The starting design is a 66-residue minibinder that lays its strands against a YbjN domain-containing protein from Myxococcales.

Target sequence: MGQLFDALERYFEDDDWHSERRDETTLEFRVDYGEGREWGCLALAIEDAEQFLFYSVLLERAPEDRRAELGEFVIRANYGLQVGNFELDLDDGEVRFKTSIDVEGTSLDHQLWRNLVDLNLMMMGVYYDGLMAVIGGDKTAAEAIAAIESRETSDA

Starting design: RPSRSPGRPIRVPVIFLLQDDRGRFRPSPHPIVFRTTDEAEAERIIAEARASVTDPRVDVDVMRIL

Predicted starting complex, target first:
Amino acid sequence: MGQLFDALERYFEDDDWHSERRDETTLEFRVDYGEGREWGCLALAIEDAEQFLFYSVLLERAPEDRRAELGEFVIRANYGLQVGNFELDLDDGEVRFKTSIDVEGTSLDHQLWRNLVDLNLMMMGVYYDGLMAVIGGDKTAAEAIAAIESRETSDA
Amino acid sequence: RPSRSPGRPIRVPVIFLLQDDRGRFRPSPHPIVFRTTDEAEAERIIAEARASVTDPRVDVDVMRIL
Repeated sequence: MGQLFDALERYFEDDDWHSERRDETTLEFRVDYGEGREWGCLALAIEDAEQFLFYSVLLERAPEDRRAELGEFVIRANYGLQVGNFELDLDDGEVRFKTSIDVEGTSLDHQLWRNLVDLNLMMMGVYYDGLMAVIGGDKTAAEAIAAIESRETSDA
Repeated sequence: RPSRSPGRPIRVPVIFLLQDDRGRFRPSPHPIVFRTTDEAEAERIIAEARASVTDPRVDVDVMRIL
């Protein structure tokens, strides 16, 4: 294990995450974000590049016939985000949100790592229902984005 | 893995959404995550965060991580 991975592991232990090693560079865990919203997370330390990466990974892959629509959703969601972005693999339908930092020539403190993790989880949380609606065919990308970003309420 | 152990922090993410000049609510880059081991405090944080929004150009998304 490298020095960055050791620091990563200490961070997740100190912040009370129940993570498991996936390999020599990667911790993984599940997040239950409430109300049926659950996804997988990967935290990576890339020693030779001196980089930390965090991914919130949707458990469900987009069916091939939904990937173009989901691509539009991702483009609409990403535009104007200041930190991180959604990614869609058009070959296998995986959707994830990425935050990352290059710490070459410096060290990463726990507050910086916490910021990368917390923002990541919250962005997935904001867009989760829209992602699932597009994957399931219940909404177009534009409809799903509008539901999130118009904040139209049908509060009952 | 099972849910959180007793006495572990409950995380309450609070993200504000700000209306842009096209009328769209976009997530703020400054999320806040409250931590508490007290269920009643978590509920108060959620209620207070929702009640704090008085500007029609601001909204809030509040959840708790289980």

At the centre, binder P13, I15, P27 and P31 cover a largely nonpolar helical patch around target M122. On one side, binder F25 pairs its backbone with target E149, while binder R26 forms a salt bridge to the same glutamate. Binder L66 pairs its backbone with target D32, and binder R11 and R35 reach the acidic target D15.

All structures and binding outcomes here are computational estimates, and none has been measured. Each round alters the best design so far, called the template, and is compared with it.

## Round 1: positions 15 and 66

What follows from I to K at position 15, together with L to E at position 66? The design scores level with the template and is set aside. In strand 1, binder K15 still touches target M122, perhaps through its hydrocarbon stem, but loses V126. Binder E66 gives up the backbone pairing with target D32 and brings a negative charge near it. These apparent losses do not explain the tie.

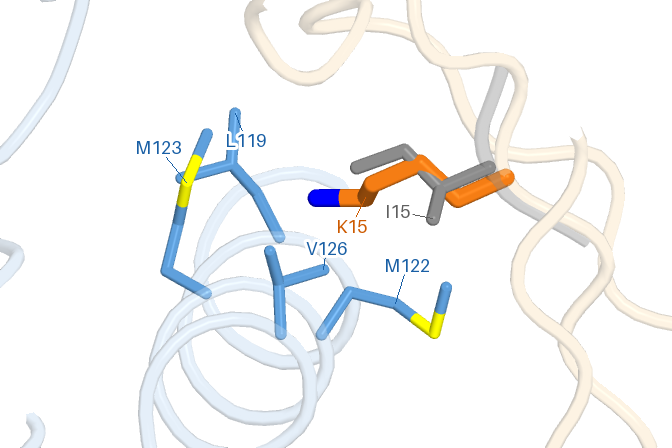
I to K at position 15 near target M122 and V126, with the old side chain gray, the new one orange and target residues blue. These views use one predicted model apiece and draw its polar contacts as dashes; the description keeps to bonds found in a majority of the models.

## Round 2: position 7

Does G to D at position 7 matter? The ranking hardly moves, so the template stays. Neither residue makes a lasting contact from this binder loop, which probably leaves the added charge with little to act on.

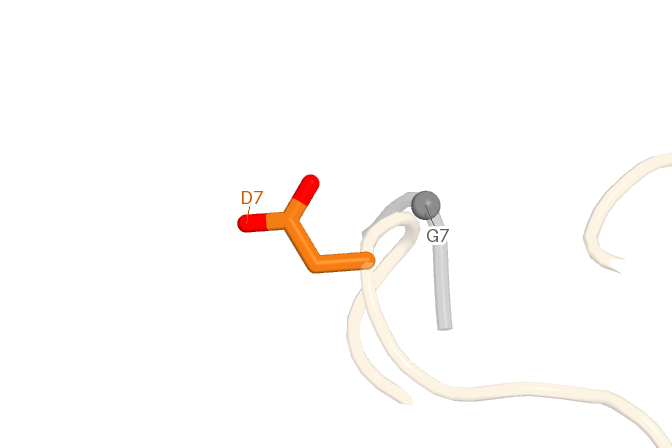
G to D at position 7, with no target residue near enough to draw.

## Round 3: position 25

How does F to Y at position 25 fare? It is predicted to improve binding and becomes the template. In strand 2, binder Y25 keeps the backbone bond to target E149 and still rests against E149 and R151, though it leaves S150. Binder D61 gains a salt bridge to target R151, and binder P27 reaches target M122 as binder P13 loses it. The hydroxyl shows no hydrogen bond of its own, so the benefit may come from a small resettling of the interface.

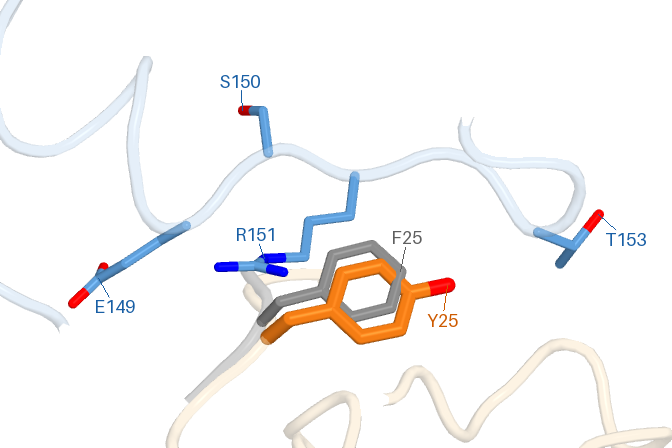
F to Y at position 25, beside target E149, S150 and R151.

## Round 4: position 15

What about I to L at position 15? It ranks lower and is dropped. Binder I15 lies against target M122 and V126, whereas the leucine design cannot be placed reliably on the target. Isoleucine's branch near the backbone suits a strand and may matter here, but with lysine tolerated in round 1, branching cannot be the whole explanation.

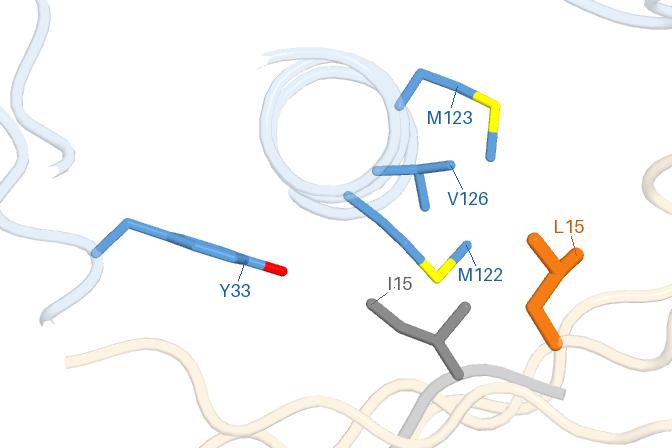
I to L at position 15, near target M122, M123 and V126.

## Round 5: position 13

What does P to F at position 13 do? It scores far above the template and takes its place. Binder P13 touches target Y33, while F13 extends from strand 1 to target D118 and L121. Binder M63 also gains target M122 and G125, and binder I65 gains target V31. The large ring plausibly fills space against the helix, and replacing proline restores a backbone NH that may steady the strand.

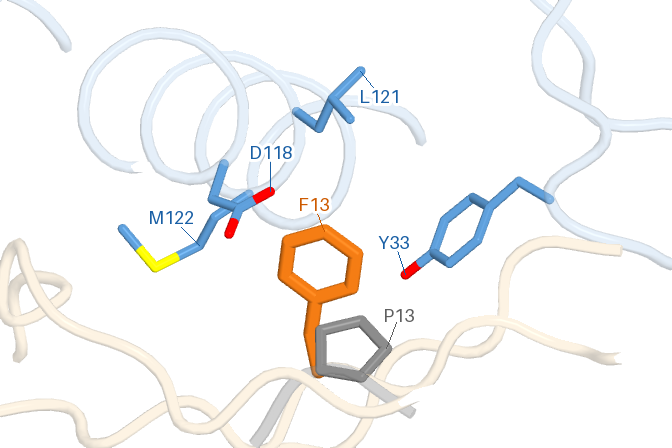
P to F at position 13, among target Y33, D118, L121 and M122.

## Round 6: positions 27 and 31

How do P to N at position 27 and P to W at position 31 fare together? The pair is far inferior by the score and is discarded. Binder P27 nestles among target M122, M123, V126 and Y127, but N27 only grazes target G80 and Q82. Although the loop residue W31 adds target L119 to its M122 contact, the binder shifts and its R26 loses hydrogen bonds to target A77 and Y127. Either a polar amide on a nonpolar patch or the bulk of tryptophan could be responsible.

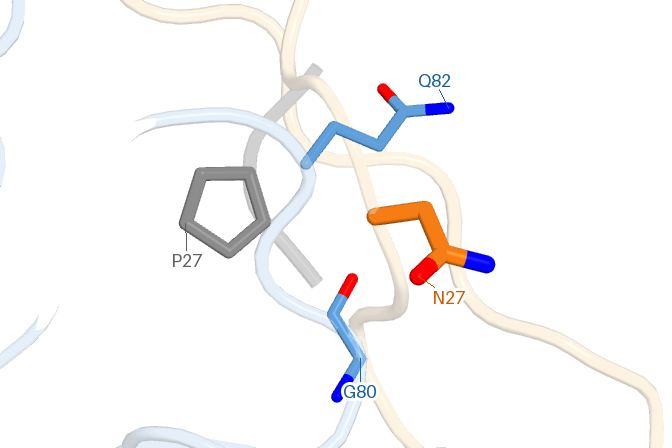
P to N at position 27 near target G80 and Q82, with the old binder laid onto the new pose.

## Round 7: position 61

Does D to E at position 61 make a difference? The two designs score alike, and aspartate stays. Both acids form a salt bridge from strand 4 to target R151, whose flexible side chain can presumably meet either length.

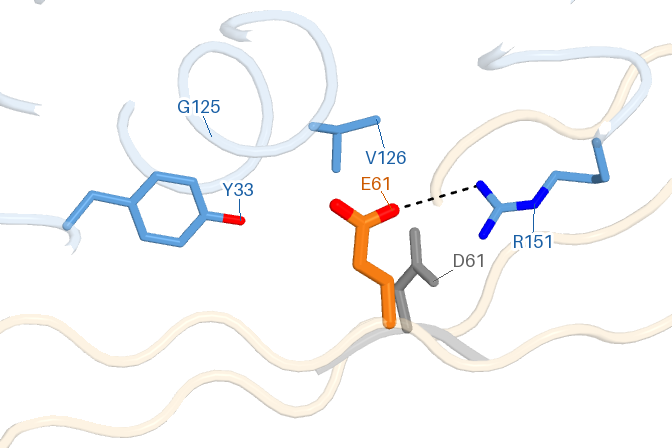
D to E at position 61, near target V126 and R151.

## Round 8: positions 31 and 65

What comes of P to F at position 31 with I to Y at position 65? The pair is predicted to impair binding and is not kept. Binder F31 adds target D118 and L119. Binder Y65 spreads from target V31 to Y33, W39 and L121, hydrogen bonding to the L121 backbone. However, binder P27 loses target V126. A wider footprint need not fit better, and either ring may disturb the central packing.

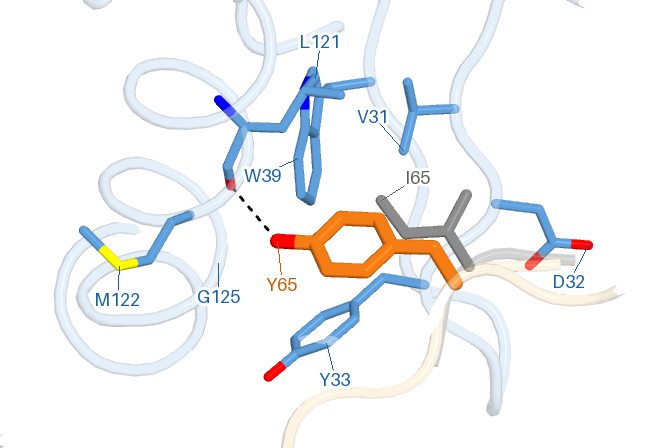
I to Y at position 65, among target V31, Y33, W39 and L121.

## Round 9: position 13

How does F to R at position 13 compare? It scores far below the template, so phenylalanine remains. Binder R13 forms a salt bridge with target D118, but the ring's packing against D118 and L121 disappears, and binder M63 loses target M122. An ion pair seems a poor exchange for nonpolar coverage here, since charged groups are costly to take out of water.

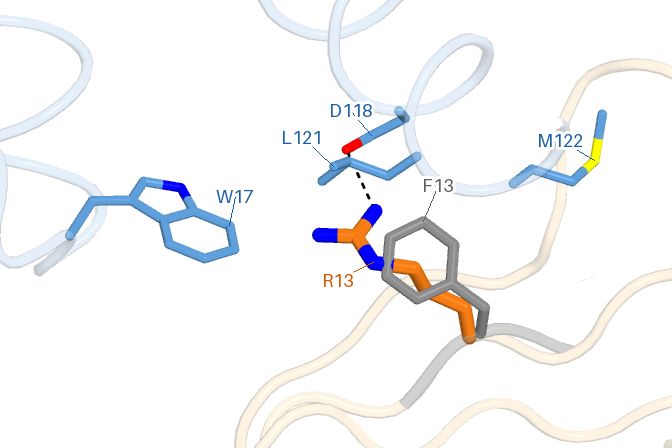
F to R at position 13, near target D118, L121 and M122.

## Round 10: positions 61 and 63

What happens with D to Y at position 61 and M to Q at position 63? The design ranks lower, leaving the template in place. Binder Y61 trades the salt bridge to target R151 for a hydrogen bond to target Y33 and contact with V126. Binder Q63 keeps target Y33 and G125 but exchanges packing against M122 for a hydrogen bond to its backbone. The new bonds may not repay the lost charge pair and nonpolar contact, though the two effects cannot be separated.

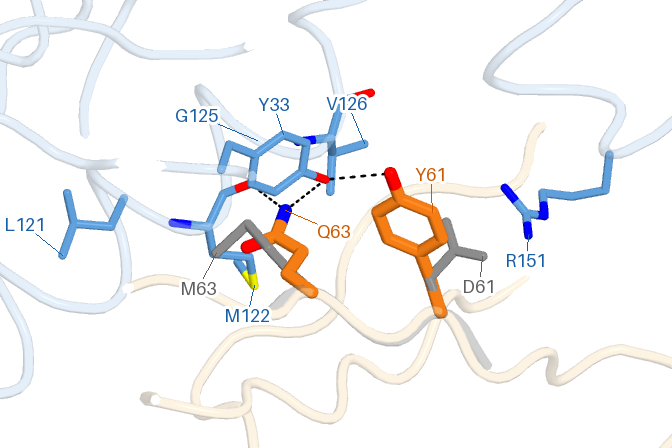
D to Y at position 61 and M to Q at position 63, near target Y33, M122, V126 and R151.

## Round 11: positions 19 and 66

Where do Q to E at position 19 and L to A at position 66 leave the design? It is superior by the score, and both replacements enter the template. Binder position 19, in strand 1, stays clear of the target with either residue. Binder A66 keeps the backbone bond to target D32 while shedding leucine's side-chain contact, and binder F13 gains target M122. The smaller terminal residue may let the strands settle, but neither replacement can be credited alone.

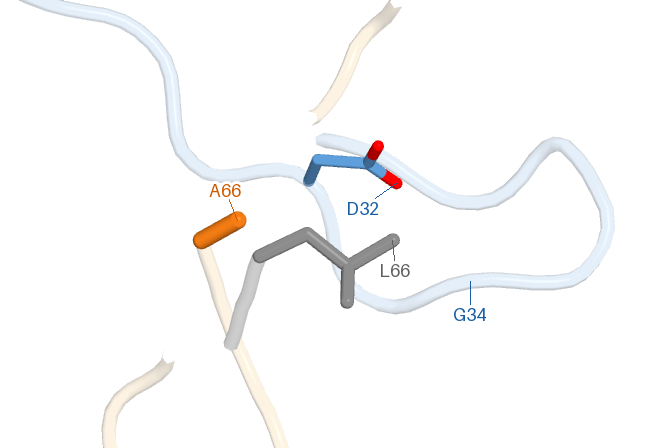
L to A at position 66, beside target D32 and G34.

## Round 12: position 25

What is the effect of Y to W at position 25? It scores below the template and is dropped. Binder W25 retains the contacts with target E149 and R151 and adds S150. Further in, binder F13 loses target M122, and binder P27 loses target M123 and V126. The larger ring may be accommodated at the edge at the centre's expense.

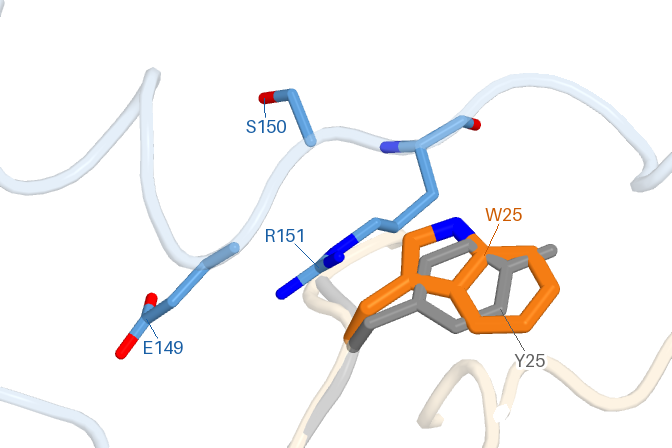
Y to W at position 25, beside target E149, S150 and R151.

## Round 13: positions 15 and 63

How do I to G at position 15 and M to L at position 63 perform? They are predicted to impair binding severely, and the template stands. Binder G15 loses target V126 and only brushes M122, while binder P27 loses M122 too. Binder L63 keeps methionine's partners, target Y33, M122 and G125. Glycine is the likelier cause, as it removes a central side chain and loosens the strand, but it is not tested alone.

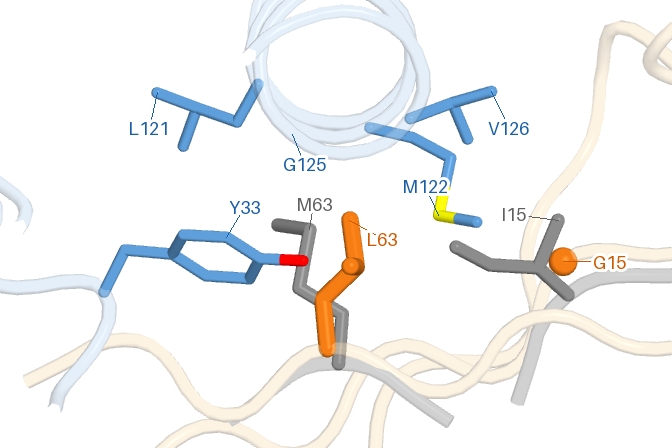
I to G at position 15 and M to L at position 63, near target Y33, M122 and V126.

## Round 14: position 8

What does R to S at position 8 change? The ranking is essentially the same, and arginine stays. Binder R8 makes a salt bridge to target D16 and a hydrogen bond to H18, and serine keeps neither. Such contacts from a peripheral loop probably contribute little because water competes for them.

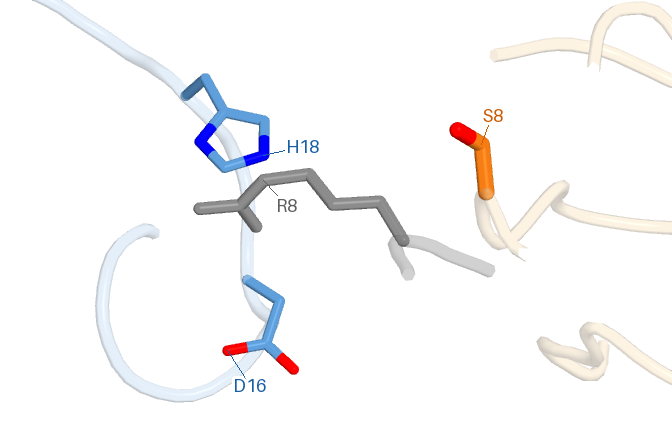
R to S at position 8, near target D16 and H18.

## Round 15: positions 24 and 25

What results from R to E at position 24 with Y to H at position 25? The design ranks far lower and is discarded. Binder R24 forms a salt bridge with target E149, whereas E24 sets one negative charge beside another. Binder H25 keeps the backbone pairing and adds a hydrogen bond to the target E149 backbone, but no longer packs against that residue. Repulsion is a plausible cause, and the smaller, more polar ring may share the blame.

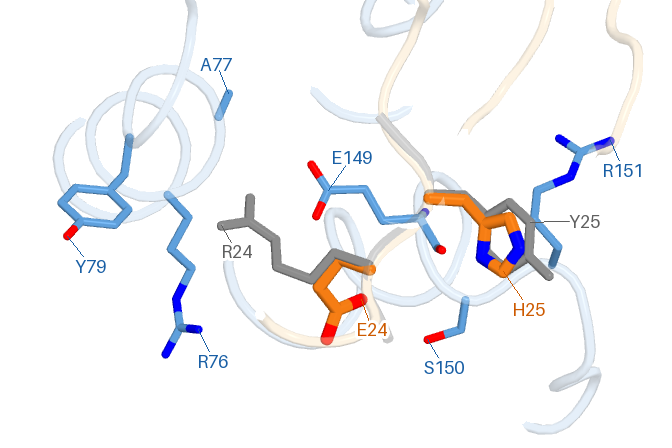
R to E at position 24 and Y to H at position 25, near target E149, S150 and R151.

## Round 16: positions 28 and 35

Do S to L at position 28 and R to Q at position 35 alter the picture? The design scores about even, and neither is adopted. Binder loop position 28 only skims target M122 with either residue. In strand 3, binder Q35 swaps a hydrogen bond to the target D15 backbone for one to D16. Binder R11 loses its salt bridge to target D15, which suggests that this edge tolerates rearranged polar contacts.

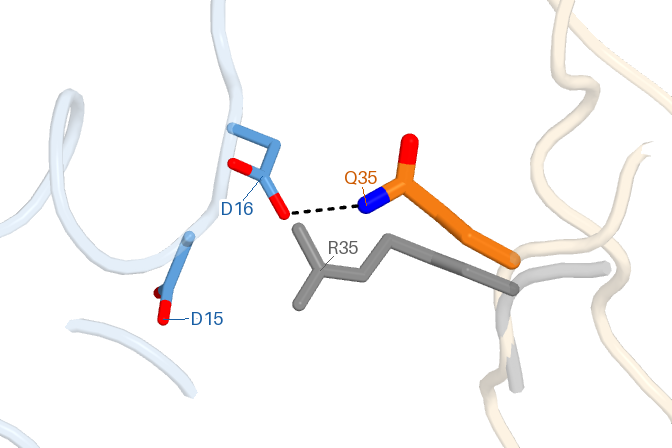
R to Q at position 35, near target D15 and D16.

## Round 17: positions 7 and 18

What about G to D at position 7, now with L to R at position 18? Predicted binding is unchanged, as is the template. Neither binder position holds a contact with the target before or after, which probably explains why both accept a charge.

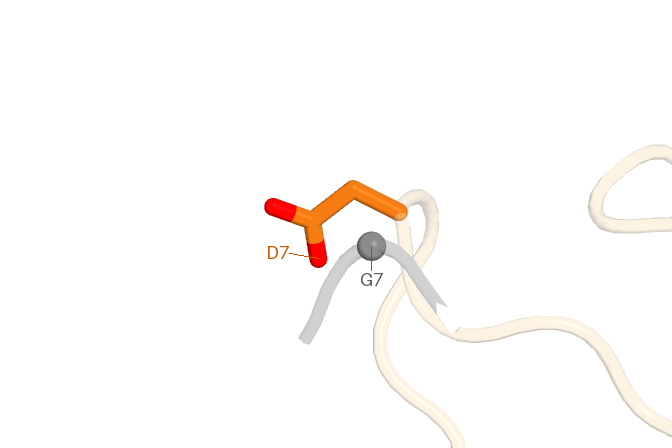
G to D at position 7, with no target residue within drawing range.

## Round 18: positions 11 and 15

How do R to Q at position 11 and I to V at position 15 compare? The pair is inferior by the score and is not kept. Binder Q11 still meets target W17 and the D15 backbone, but loses the D15 salt bridge and the D16 hydrogen bond. Binder R35 picks up a salt bridge to target D16. The shorter binder V15 touches target M122 without reaching V126. Comparable contacts disappear without penalty in rounds 1 and 16, so the cause remains uncertain.

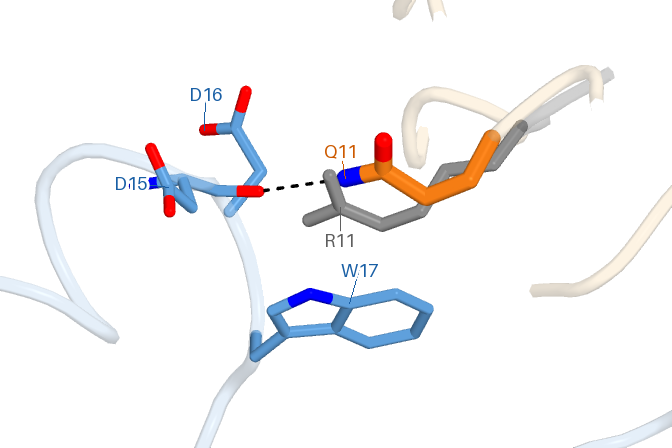
R to Q at position 11, near target D15, D16 and W17.

## Round 19: positions 13 and 27

What follows from F to L at position 13 and P to L at position 27? The design scores far below the template and is set aside. Binder F13 and P27 together cover target D118, L121, M122, M123, V126 and Y127, but with two leucines no dependable binding arrangement emerges. Shape or backbone geometry seems to matter beyond nonpolar character, though either replacement could be the cause.

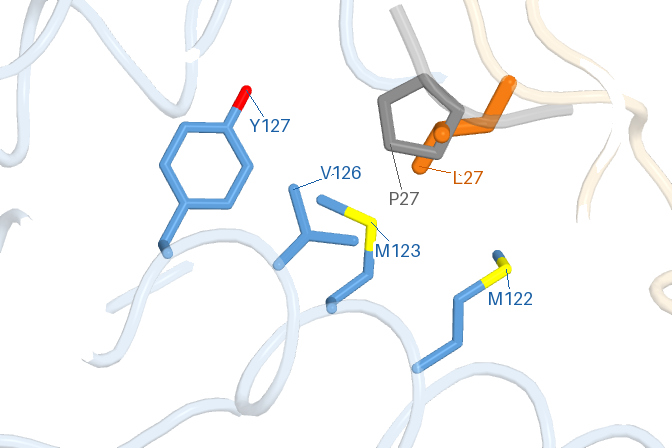
P to L at position 27, near target M122, M123, V126 and Y127.

## What the predictions favor

The best design is the template from round 11. It ranks far above the start and has a confidently predicted interface. It carries F to Y at position 25, P to F at position 13, Q to E at position 19 and L to A at position 66.

Final design: RPSRSPGRPIRVFVIFLLEDDRGRYRPSPHPIVFRTTDEAEAERIIAEARASVTDPRVDVDVMRIA

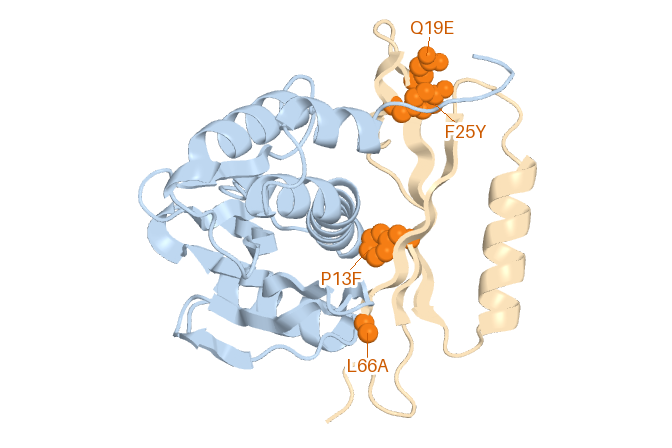
The final complex, with the target pale blue, the binder pale orange and side chains that differ from the start as orange spheres.

The predictions favor close nonpolar coverage of the helix around target M122. Binder position 13 does best with phenylalanine, far ahead of proline or arginine. Isoleucine is the safest choice at binder position 15, where even leucine ranks lower, although lysine is tolerated in one pairing. Binder P27, P31 and M63 are worth keeping, with the caution that their replacements all come in pairs.

Around target E149 and R151, the predictions favor tyrosine at binder position 25, arginines at 24 and 26, and acids at 59 and 61, though 26 and 59 are never varied. Near target D32, they favor a design that keeps the terminal backbone bond with a small alanine. Binder positions 7, 8, 18, 28 and 35 appear forgiving.

The changes to avoid are a charge in place of the ring at binder position 13, tryptophan at 25 and, on evidence from paired replacements, glycine at 15, an acid at 24 and large rings at 31 or 65.